Fitting a minibinder to a cohesin domain

The surface that the binder covers is a face of beta sheet, bordered by loops and a short helix, on a cohesin domain of cell surface glycoprotein 1 from Acetivibrio thermocellus. The sheet exposes small, polar and aromatic side chains, while the loops carry several charges. Every structure and binding outcome here is computed, a plausible estimate rather than a measurement.

The target sequence is: VIMELDKTKVKVGDIITATIKIENMKNFAGYQLNIKYDPTMLEAIELETGSAIAKRTWPVTGGTVLQSDNYGKTTAVANDVGAGIINFAEAYSNLTKYRETGVAEETGIIGKIGFRVLKAGSTAIRFEDTTAMPGAIEGTYMFDWYGENIKGYSVVQPGEIVA

The starting binder, 78 residues long, is: GKRHLYMAIVEDEDGEKETIMIVKDDDDVYVYLDGEPDDDFDPDEYKDIVAELEENPEVKDPKSGNYKVIGFFPIAAV

Computed backbone of the complex, before any changes:
């Protein structure tokens, strides 16, 4: 799982676009992401509206995986923006139909999040709990169309932000 | 908050697998399939299943009706 920033040398008031991607995620069918940032330095925003992300705001737009209407969808979101946490999950609902009739969506975009720069300084945006076992709260993990945890995937964190 | 969210993977008697969302709000449990309540999922049984899996995540395939839970993924409490 990869996070890419459109820019890392920024000024106060700039909006950074974080793009979250997967590459070669074998038989990918769903995920939970736990993303940590410093809420005194950055404000998480919806890119389409510019509005602040709240506790139950679906945080991403512009995804290319998990977008088929054929398999249903399960989603959950529990952001804690006061603590600088974006935490959400998405999966196809009918995993058997996806596996038997679909093509594995192993490379693509999960989505994009906006971050408005609030204060000068150095900060970072990170995936958290990337080694979490199934059943862990606030975990980052992936699962396949067999309902199995995908292990051994690489985590590519973005570079440091300097404002 | 006291609201807990869980994504779970279930398998029916024919081996078909689906994801569901489980919401636990104090003593109440709600189960959603594709964003809607579904009568195949008994909330009282899923309350017990969630409690068991939270305490002992190594429990294999707890059953309710025609489904067994084969995957369990807690989301942060809200």
């Amino acid at each position: 799982v990869i996070m890419e920033l459109d820019k890392t040398k920024v000024k106060v008031g700039d909006i950074i676009t974080a793009t979250i991607k997967i590459e070669n995620m074998k038989n990918f069918a769903g995920y939970q992401l736990n993303i940590k940032y410093d809420p005194t330095m950055l404000e998480a925003i919806e890119l389409e509206t510019g509005s602040a992300i709240a506790k139950r705001t679906w945080p991403v737009t512009g995804g290319t995986v998990l977008q088929s209407d054929n398999y249903g969808k399960t989603t959950a979101v529990a952001n804690d923006v006061g603590a600088g946490i974006i935490n959400f999950a998405e999966a196809y609902s009918n995993l058997t139909k996806y596996r038997e009739t679909g093509v594995a969506e192993e490379t693509g975009i999960i989505g994009k999040i906006g971050f408005r720069v609030l204060k000068a300084g150095s900060t970072a945006i990170r995936f958290e709990d990337t080694t979490a076992m199934p059943g862990a709260i606030e975990g980052t993990y992936m699962f396949d169309w067999y309902g199995e945890n995908i292990k051994g995937y690489s985590v590519v964190q973005p570079g440091e932000i300097v404002a | 908050g006291k609201r807990h969210l869980y994504m779970a993977i279930v398998e029916d008697e024919d081996g078909e697998k689906e994801t569901i969302m489980i919401v636990k709000d104090d003593d109440d449990v709600y189960v959603y399939l594709d964003g809607e309540p579904d009568d195949d999922f008994d909330p009282d049984e899923y309350k017990d299943i969630v409690a068991e899996l939270e305490e002992n995540p190594e429990v294999k395939d707890p059953k309710s009706g025609n489904y067994k839970v084969i995957g369990f993924f807690p989301i942060a409490a809200v």

Binder M7 and I9, on the first strand, both lie against target F143. The second strand makes backbone hydrogen bonds to target T74, S93, L95 and T96, while the fourth strand and the tail after it reach target Y141, Q32 and nearby loops. Each round applies substitutions to the best design so far, called the reference, and is judged against it.

Round 1 tries R3I/T19S/F73L. Binder R3, in a loop, lies against target R56; T19, on the second strand, hydrogen bonds to target T74, Y92 and S93 and touches L95 and F143; F73 meets target P134, Y141 and F143. The variant is predicted to bind more weakly and is dropped. S19 keeps most of the hydrogen bonds but loses the nonpolar contacts, and L73 no longer reaches target P134. Reduced packing may contribute, though no single substitution can be blamed.

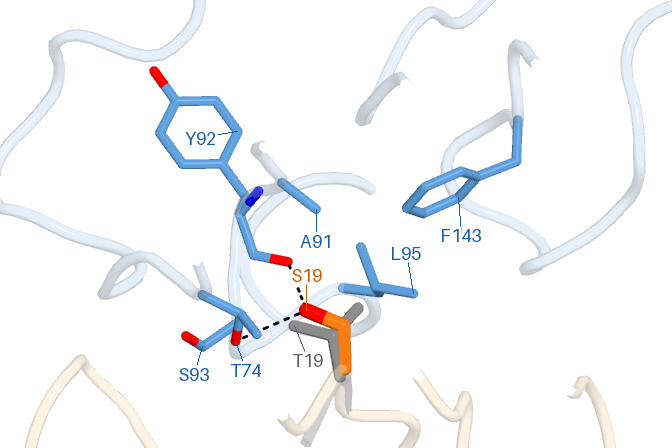
Binder T19S near target T74, S93, L95 and F143, with the old side chain gray, the new one orange and target residues blue. Dashes in these pictures mark polar contacts in a single prediction; the text follows the consensus of the predictions, so the two can differ.

Round 2 tries T19S/M21E/L33Y. Along the strand from T19, binder M21 rests on target T74 and A76, while loop residue L33 only grazes target S93. This design is a better predicted binder and becomes the reference. Y33 now lies against target S93, E21 makes only faint contact, and the backbone of binder A76 bonds to target I137. Since T19S also appeared in the weaker variant, the gain more likely involves the broad tyrosine ring or the glutamate.

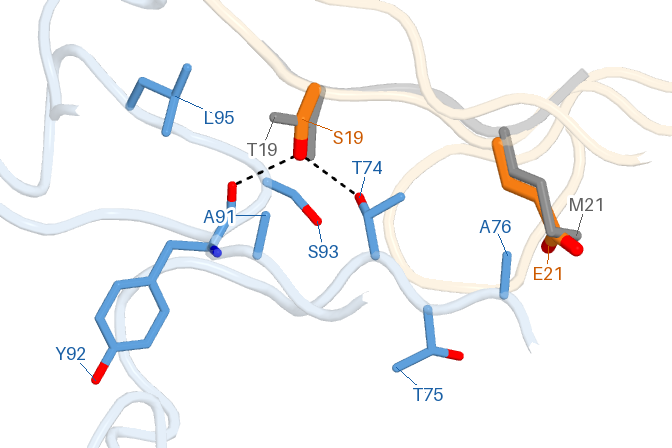
Binder T19S and M21E beside target T74, A76 and S93.

Round 3 alters the tail with A76Q/V78L. Binder A76 has its backbone bond to target I137, and V78 touches target K55 and A78. Predicted binding is about the same, so the reference stays. Q76 bonds through its backbone to target N87 instead, while L78 is left with only glancing contacts, suggesting an even trade.

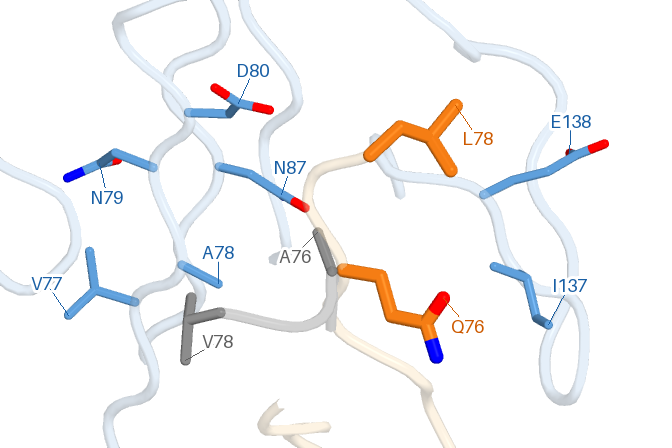
Binder A76Q and V78L near target A78, D80, N87 and I137.

Round 4 introduces R3Y/E18V/S19I. Binder R3 faces the like charge of target R56, E18 skims target N94, and S19 hydrogen bonds to target T74, Y92 and S93. The prediction hardly moves, and nothing is kept. Y3 hydrogen bonds to target R56, V18 meets target N94, and I19 exchanges the hydroxyl's bonds for packing against target T74 and L95. Contacts lost by binder M7 may help cancel these gains.

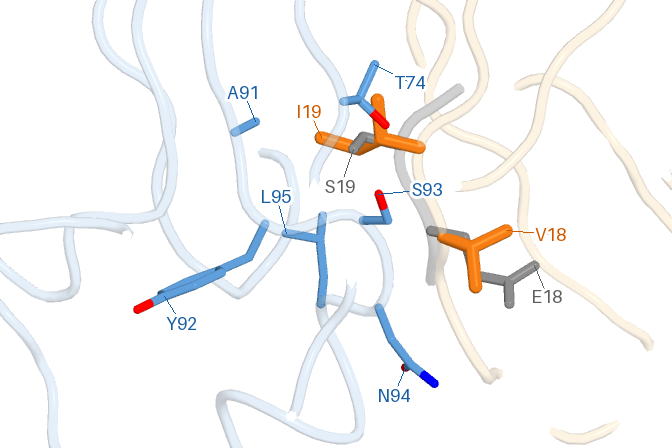
Binder S19I and E18V with target T74, N94 and L95.

Round 5 tests K17T/F73Y/A77N. Binder K17 pairs its backbone with target L95 and T96 and extends its side chain to Y146; F73 covers target Y141 and F143; A77 brushes target I137. Predicted binding is essentially unchanged, as is the reference. T17 loses target Y146 but touches L95, and Y73 trades target F143 for P134. The backbone bonds at position 17 survive, which may explain the tolerance.

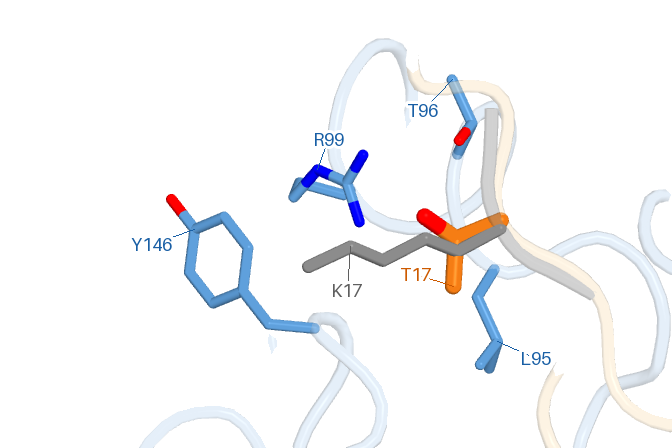
Binder K17T beside target L95, T96 and Y146.

Round 6 makes G15P/E16N/P74F. Binder G15 and E16 lie by target T96, while P74 sits against target G135 and I137 and bonds through its backbone to Q32. The result is a far poorer predicted binder and is discarded. It has no reliable placement on the target, so new contacts cannot be read. Adding one proline and removing another changes backbone constraints in two contacting strands, and either could disturb the fit.

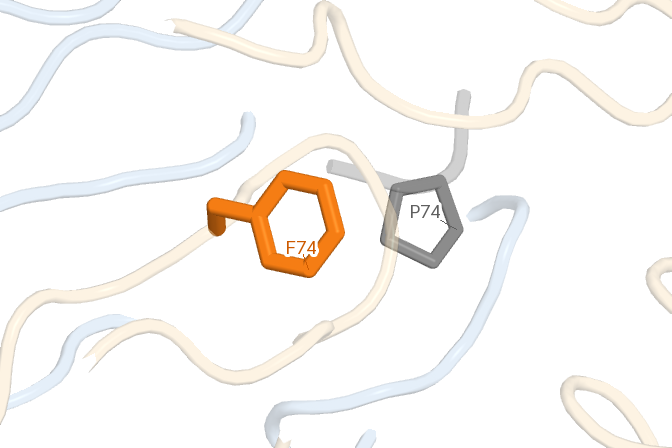
Binder P74F, with the old binder superimposed on the new pose and no target residue near enough to draw.

Round 7 tries E16D/G71R. Binder E16 touches target T96, and G71, on the fourth strand, has no lasting partner. The variant is predicted to bind about as tightly as the reference, which stands. D16 still meets target T96, and R71 forms a salt bridge with target E148 and a hydrogen bond to G147. Losses at binder P74 and A76 may offset this attractive pairing.

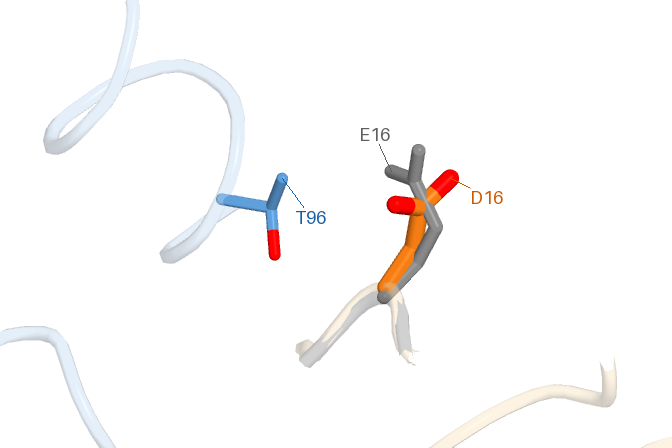
Binder E16D next to target T96.

Round 8 combines K17F/I75S/A76Y. Binder K17 contacts target L95, T96 and Y146, I75 rests on target Q32 and A76, and binder A76 bonds to target I137. Binding is predicted to be far weaker, and the substitutions are dropped. The modelled complex is too uncertain to interpret. Serine may remove useful nonpolar bulk, or the new rings may fit badly.

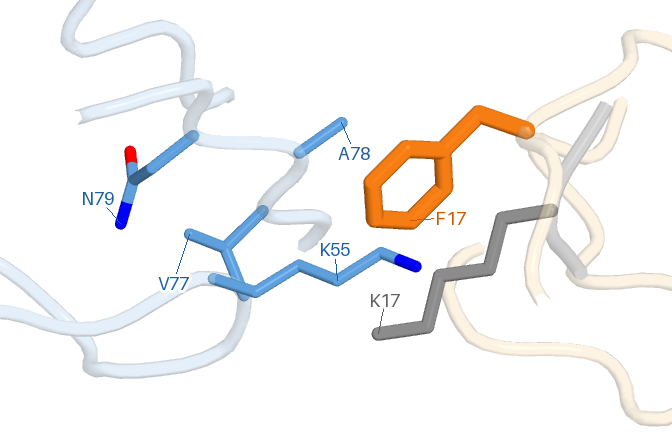
Binder K17F near target K55, V77, A78 and N79, with the old binder superimposed on the new pose.

Round 9 tests R3Q/I20H/F72T. Binder R3 adjoins target R56, while strand residues I20 and F72 scarcely reach target T74 and G135, respectively. A far poorer predicted binder results, leaving the reference in place. The binder shifts: T72 gains a backbone bond to target A136, but M7 loses target E90, A91 and F143. Perhaps I20 and F72 support the binder's own core, where polar replacements would be costly.

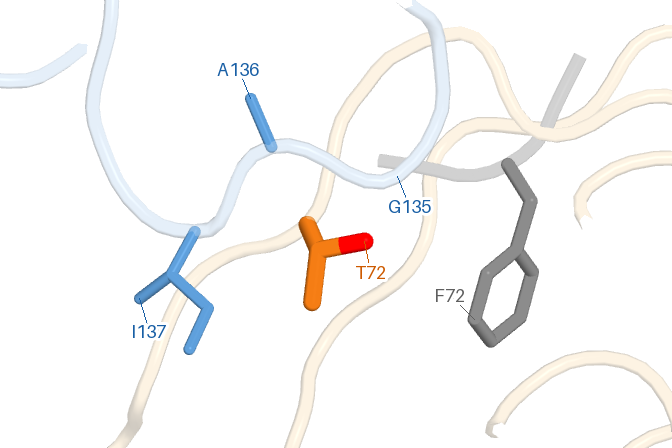
Binder F72T by target G135, A136 and I137, with the old binder overlaid on the new pose.

Round 10 changes the first strand with L5R/M7L. Binder L5 touches target A76, and M7 spans target T74, A89, E90, A91 and F143. The pair is predicted to bind slightly more tightly and is carried forward. L7 keeps target T74, A89 and F143, and binder I75 gains target A78 and N87. R5 lies against the like-charged target R56, so contacts at the substituted positions do not readily explain the gain.

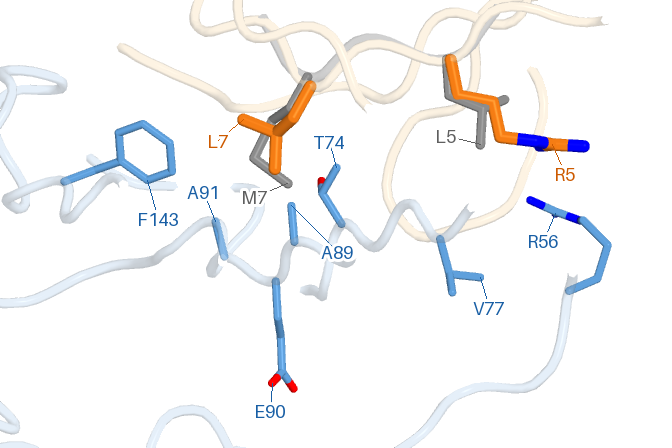
Binder M7L and L5R with target R56, T74, A89 and F143.

Round 11 tries K17M/A76N. The binder K17 side chain touches target L95 and Y146 and hydrogen bonds to the Y146 backbone; binder A76 now bonds through its backbone to target N87. This variant is predicted to bind more weakly and is set aside. M17 keeps the backbone pairing but loses the side-chain bond and the packing on target L95. N76 touches target N87 and E138, with its backbone bond moving to I137. Either change could account for the decline.

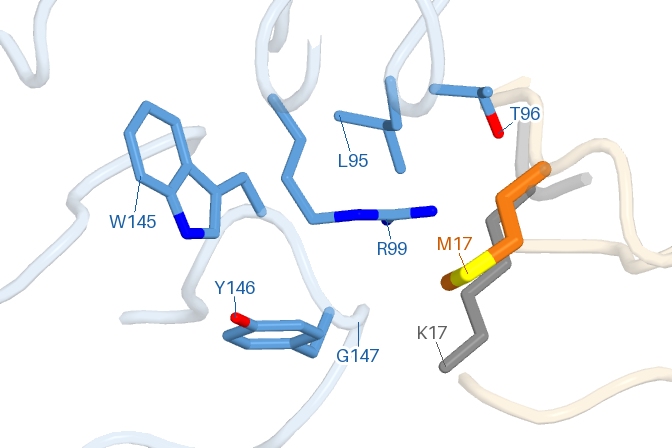
Binder K17M among target L95, T96 and Y146.

Round 12 introduces I75L/A76Q. Binder I75 lies across target Q32, A76, V77, A78 and N87, beside the backbone bond from binder A76 to target N87. The design is a better predicted binder and becomes the reference. L75 keeps those partners and adds target F88. Q76 retains the backbone bond, hydrogen bonds to the backbone of target A78, and rests against A78, I85, N87 and E138. Because A76Q brought no net gain in round 3, its value may depend on its neighbours, or leucine may supply the benefit.

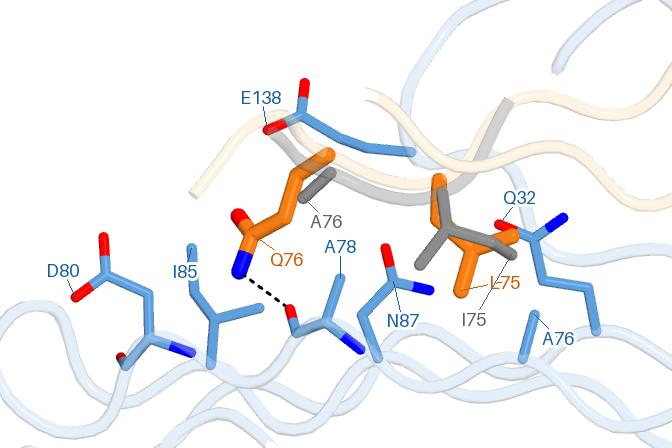
Binder I75L and A76Q against target Q32, A78, I85 and N87.

Round 13 makes I9V/E16D/E18M. Binder I9 meets target L95, F143 and G147, E16 touches target T96, and E18 lies at the margin near target S93. There is little change in predicted binding, and the reference holds. The shorter V9 loses target G147 but retains both hydrophobic partners, which may be enough. D16 keeps its contact, and M18 remains peripheral.

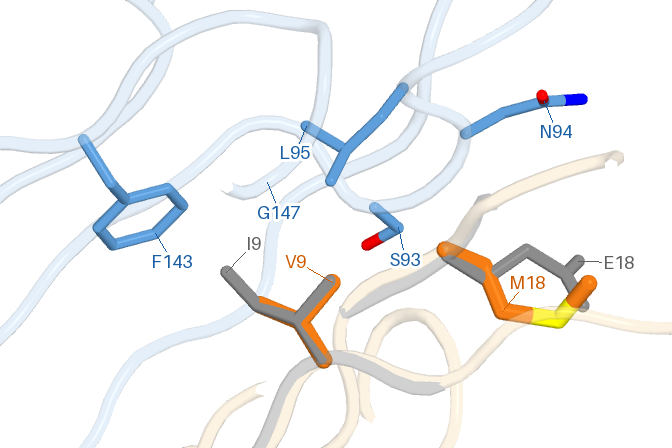
Binder I9V and E18M near target S93, L95, F143 and G147.

Round 14 tests K17T/P74V/L75S. Binder K17 holds target L95, T96 and Y146, P74 follows the target loop from G135 to I137, and L75 covers the patch around target Q32 and N87. The variant is predicted to bind far more weakly and is rejected. No dependable arrangement of the complex emerges. As K17T was tolerated in round 5, suspicion falls on positions 74 and 75, each also altered in an earlier large decline.

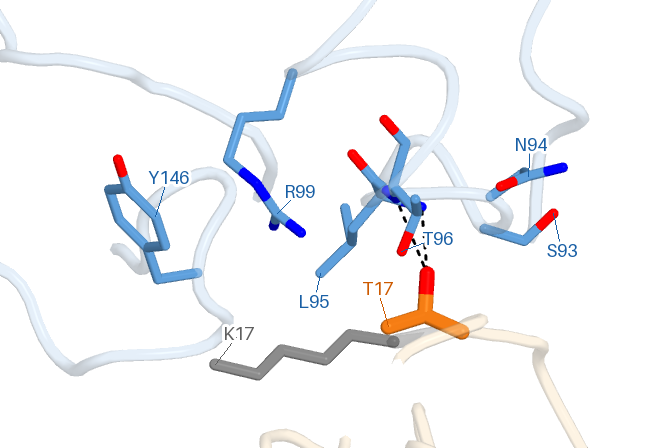
Binder K17T with target S93, L95, T96 and Y146.

Round 15 tries K17L/S64A/F73L. Binder K17 reaches target Y146 but also sits near the positive target R99; loop residue S64 has no regular contact; F73 lies on target Y141 and F143. Tighter binding is predicted, making this the reference. L17 preserves the backbone bonds and nestles against target L95 and Y146, L73 keeps both aromatic partners, and A64 stays off the interface. Nonpolar packing without charge repulsion is a plausible benefit. Removing the charge cannot be the whole explanation, however, since designs with threonine, methionine or phenylalanine here did not improve, and the other substitutions may contribute.

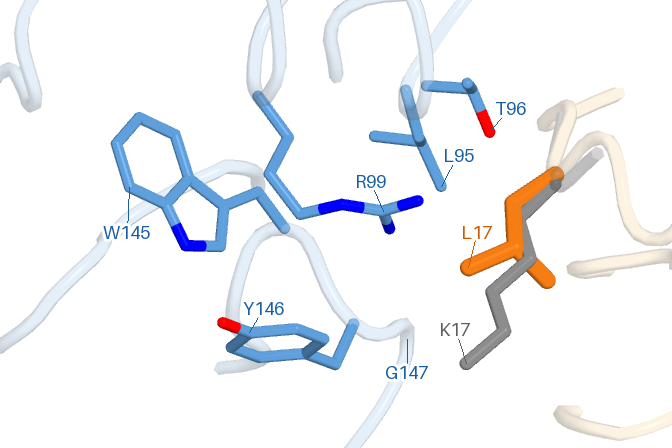
Binder K17L beside target L95, R99 and Y146.

Round 16 introduces D25R/V78L. Binder D25, on the second strand, has no consistent target partner, and V78 touches target K55 and A78. Predicted binding stays level, so neither substitution is adopted. L78 keeps the same partners, and R25 approaches the like charge of target R56 with no evident net cost.

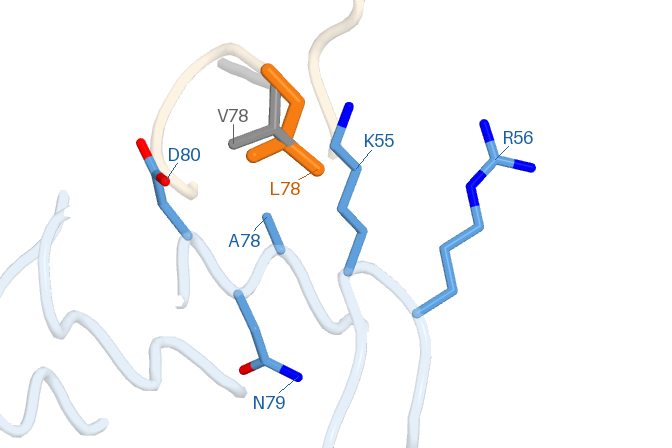
Binder V78L near target K55, R56 and A78.

Round 17 combines E16D/E18M/V78L. Binder E16 rests on target T96, E18 grazes target S93 and L95, and V78 meets target K55 and A78. The variant is neither a better nor a poorer predicted binder, and the reference remains. L78 extends to target N79 and D80, and binder E21 gains a salt bridge with target R56. These added contacts may be too exposed to water to matter much.

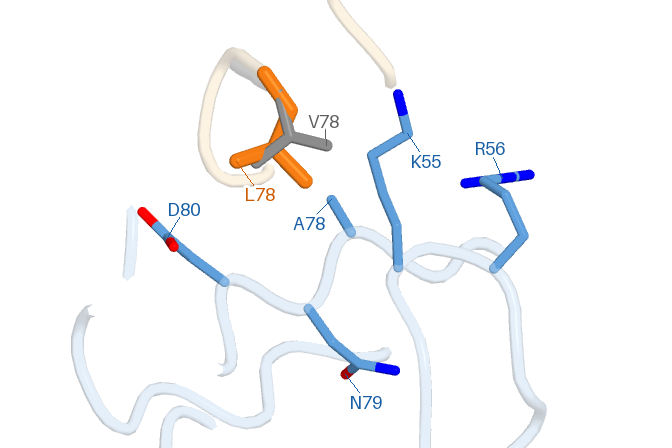
Binder V78L alongside target K55, A78, N79 and D80.

The best design overall is that of round 15, which carries L5R/M7L/K17L/T19S/M21E/L33Y/S64A/F73L/I75L/A76Q. Its interface is modelled with confidence, and it is predicted to bind far more tightly than the starting binder.

Its sequence is: GKRHRYLAIVEDEDGELESIEIVKDDDDVYVYYDGEPDDDFDPDEYKDIVAELEENPEVKDPKAGNYKVIGFLPLQAV

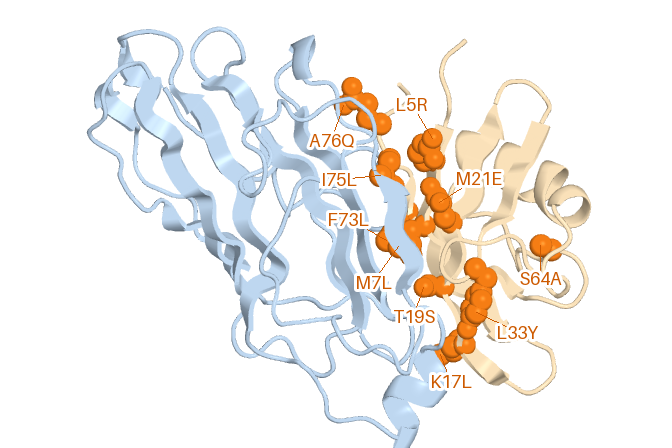
The whole final complex, with the target pale blue, the binder pale orange and side chains that differ from the start as orange spheres.

For this target, the predictions favor moderate-sized nonpolar side chains around a hydrogen-bonded strand. Binder L7, I9 and L73 gather around target F143, with valine tolerated at position 9. Positions 17 and 19 anchor the second strand through backbone bonds; in the best design, leucine at 17 meets target L95 and Y146, and a small hydroxyl side chain at 19 bonds to target T74 and Y92, with binder Y33 covering target S93. In the tail, the favored combination is proline at 74, leucine at 75 over the patch around target Q32 and N87, and glutamine at 76 hydrogen bonding to the adjacent target loop. Binder positions 16, 18 and 78 appear more permissive.

The predictions disfavor designs that replace binder P74, put serine at 75, or make I20 and F72 polar, and they give little reward for extra salt bridges at the rim. Because substitutions were always made in groups, these preferences are better supported as combinations than as rules for single residues.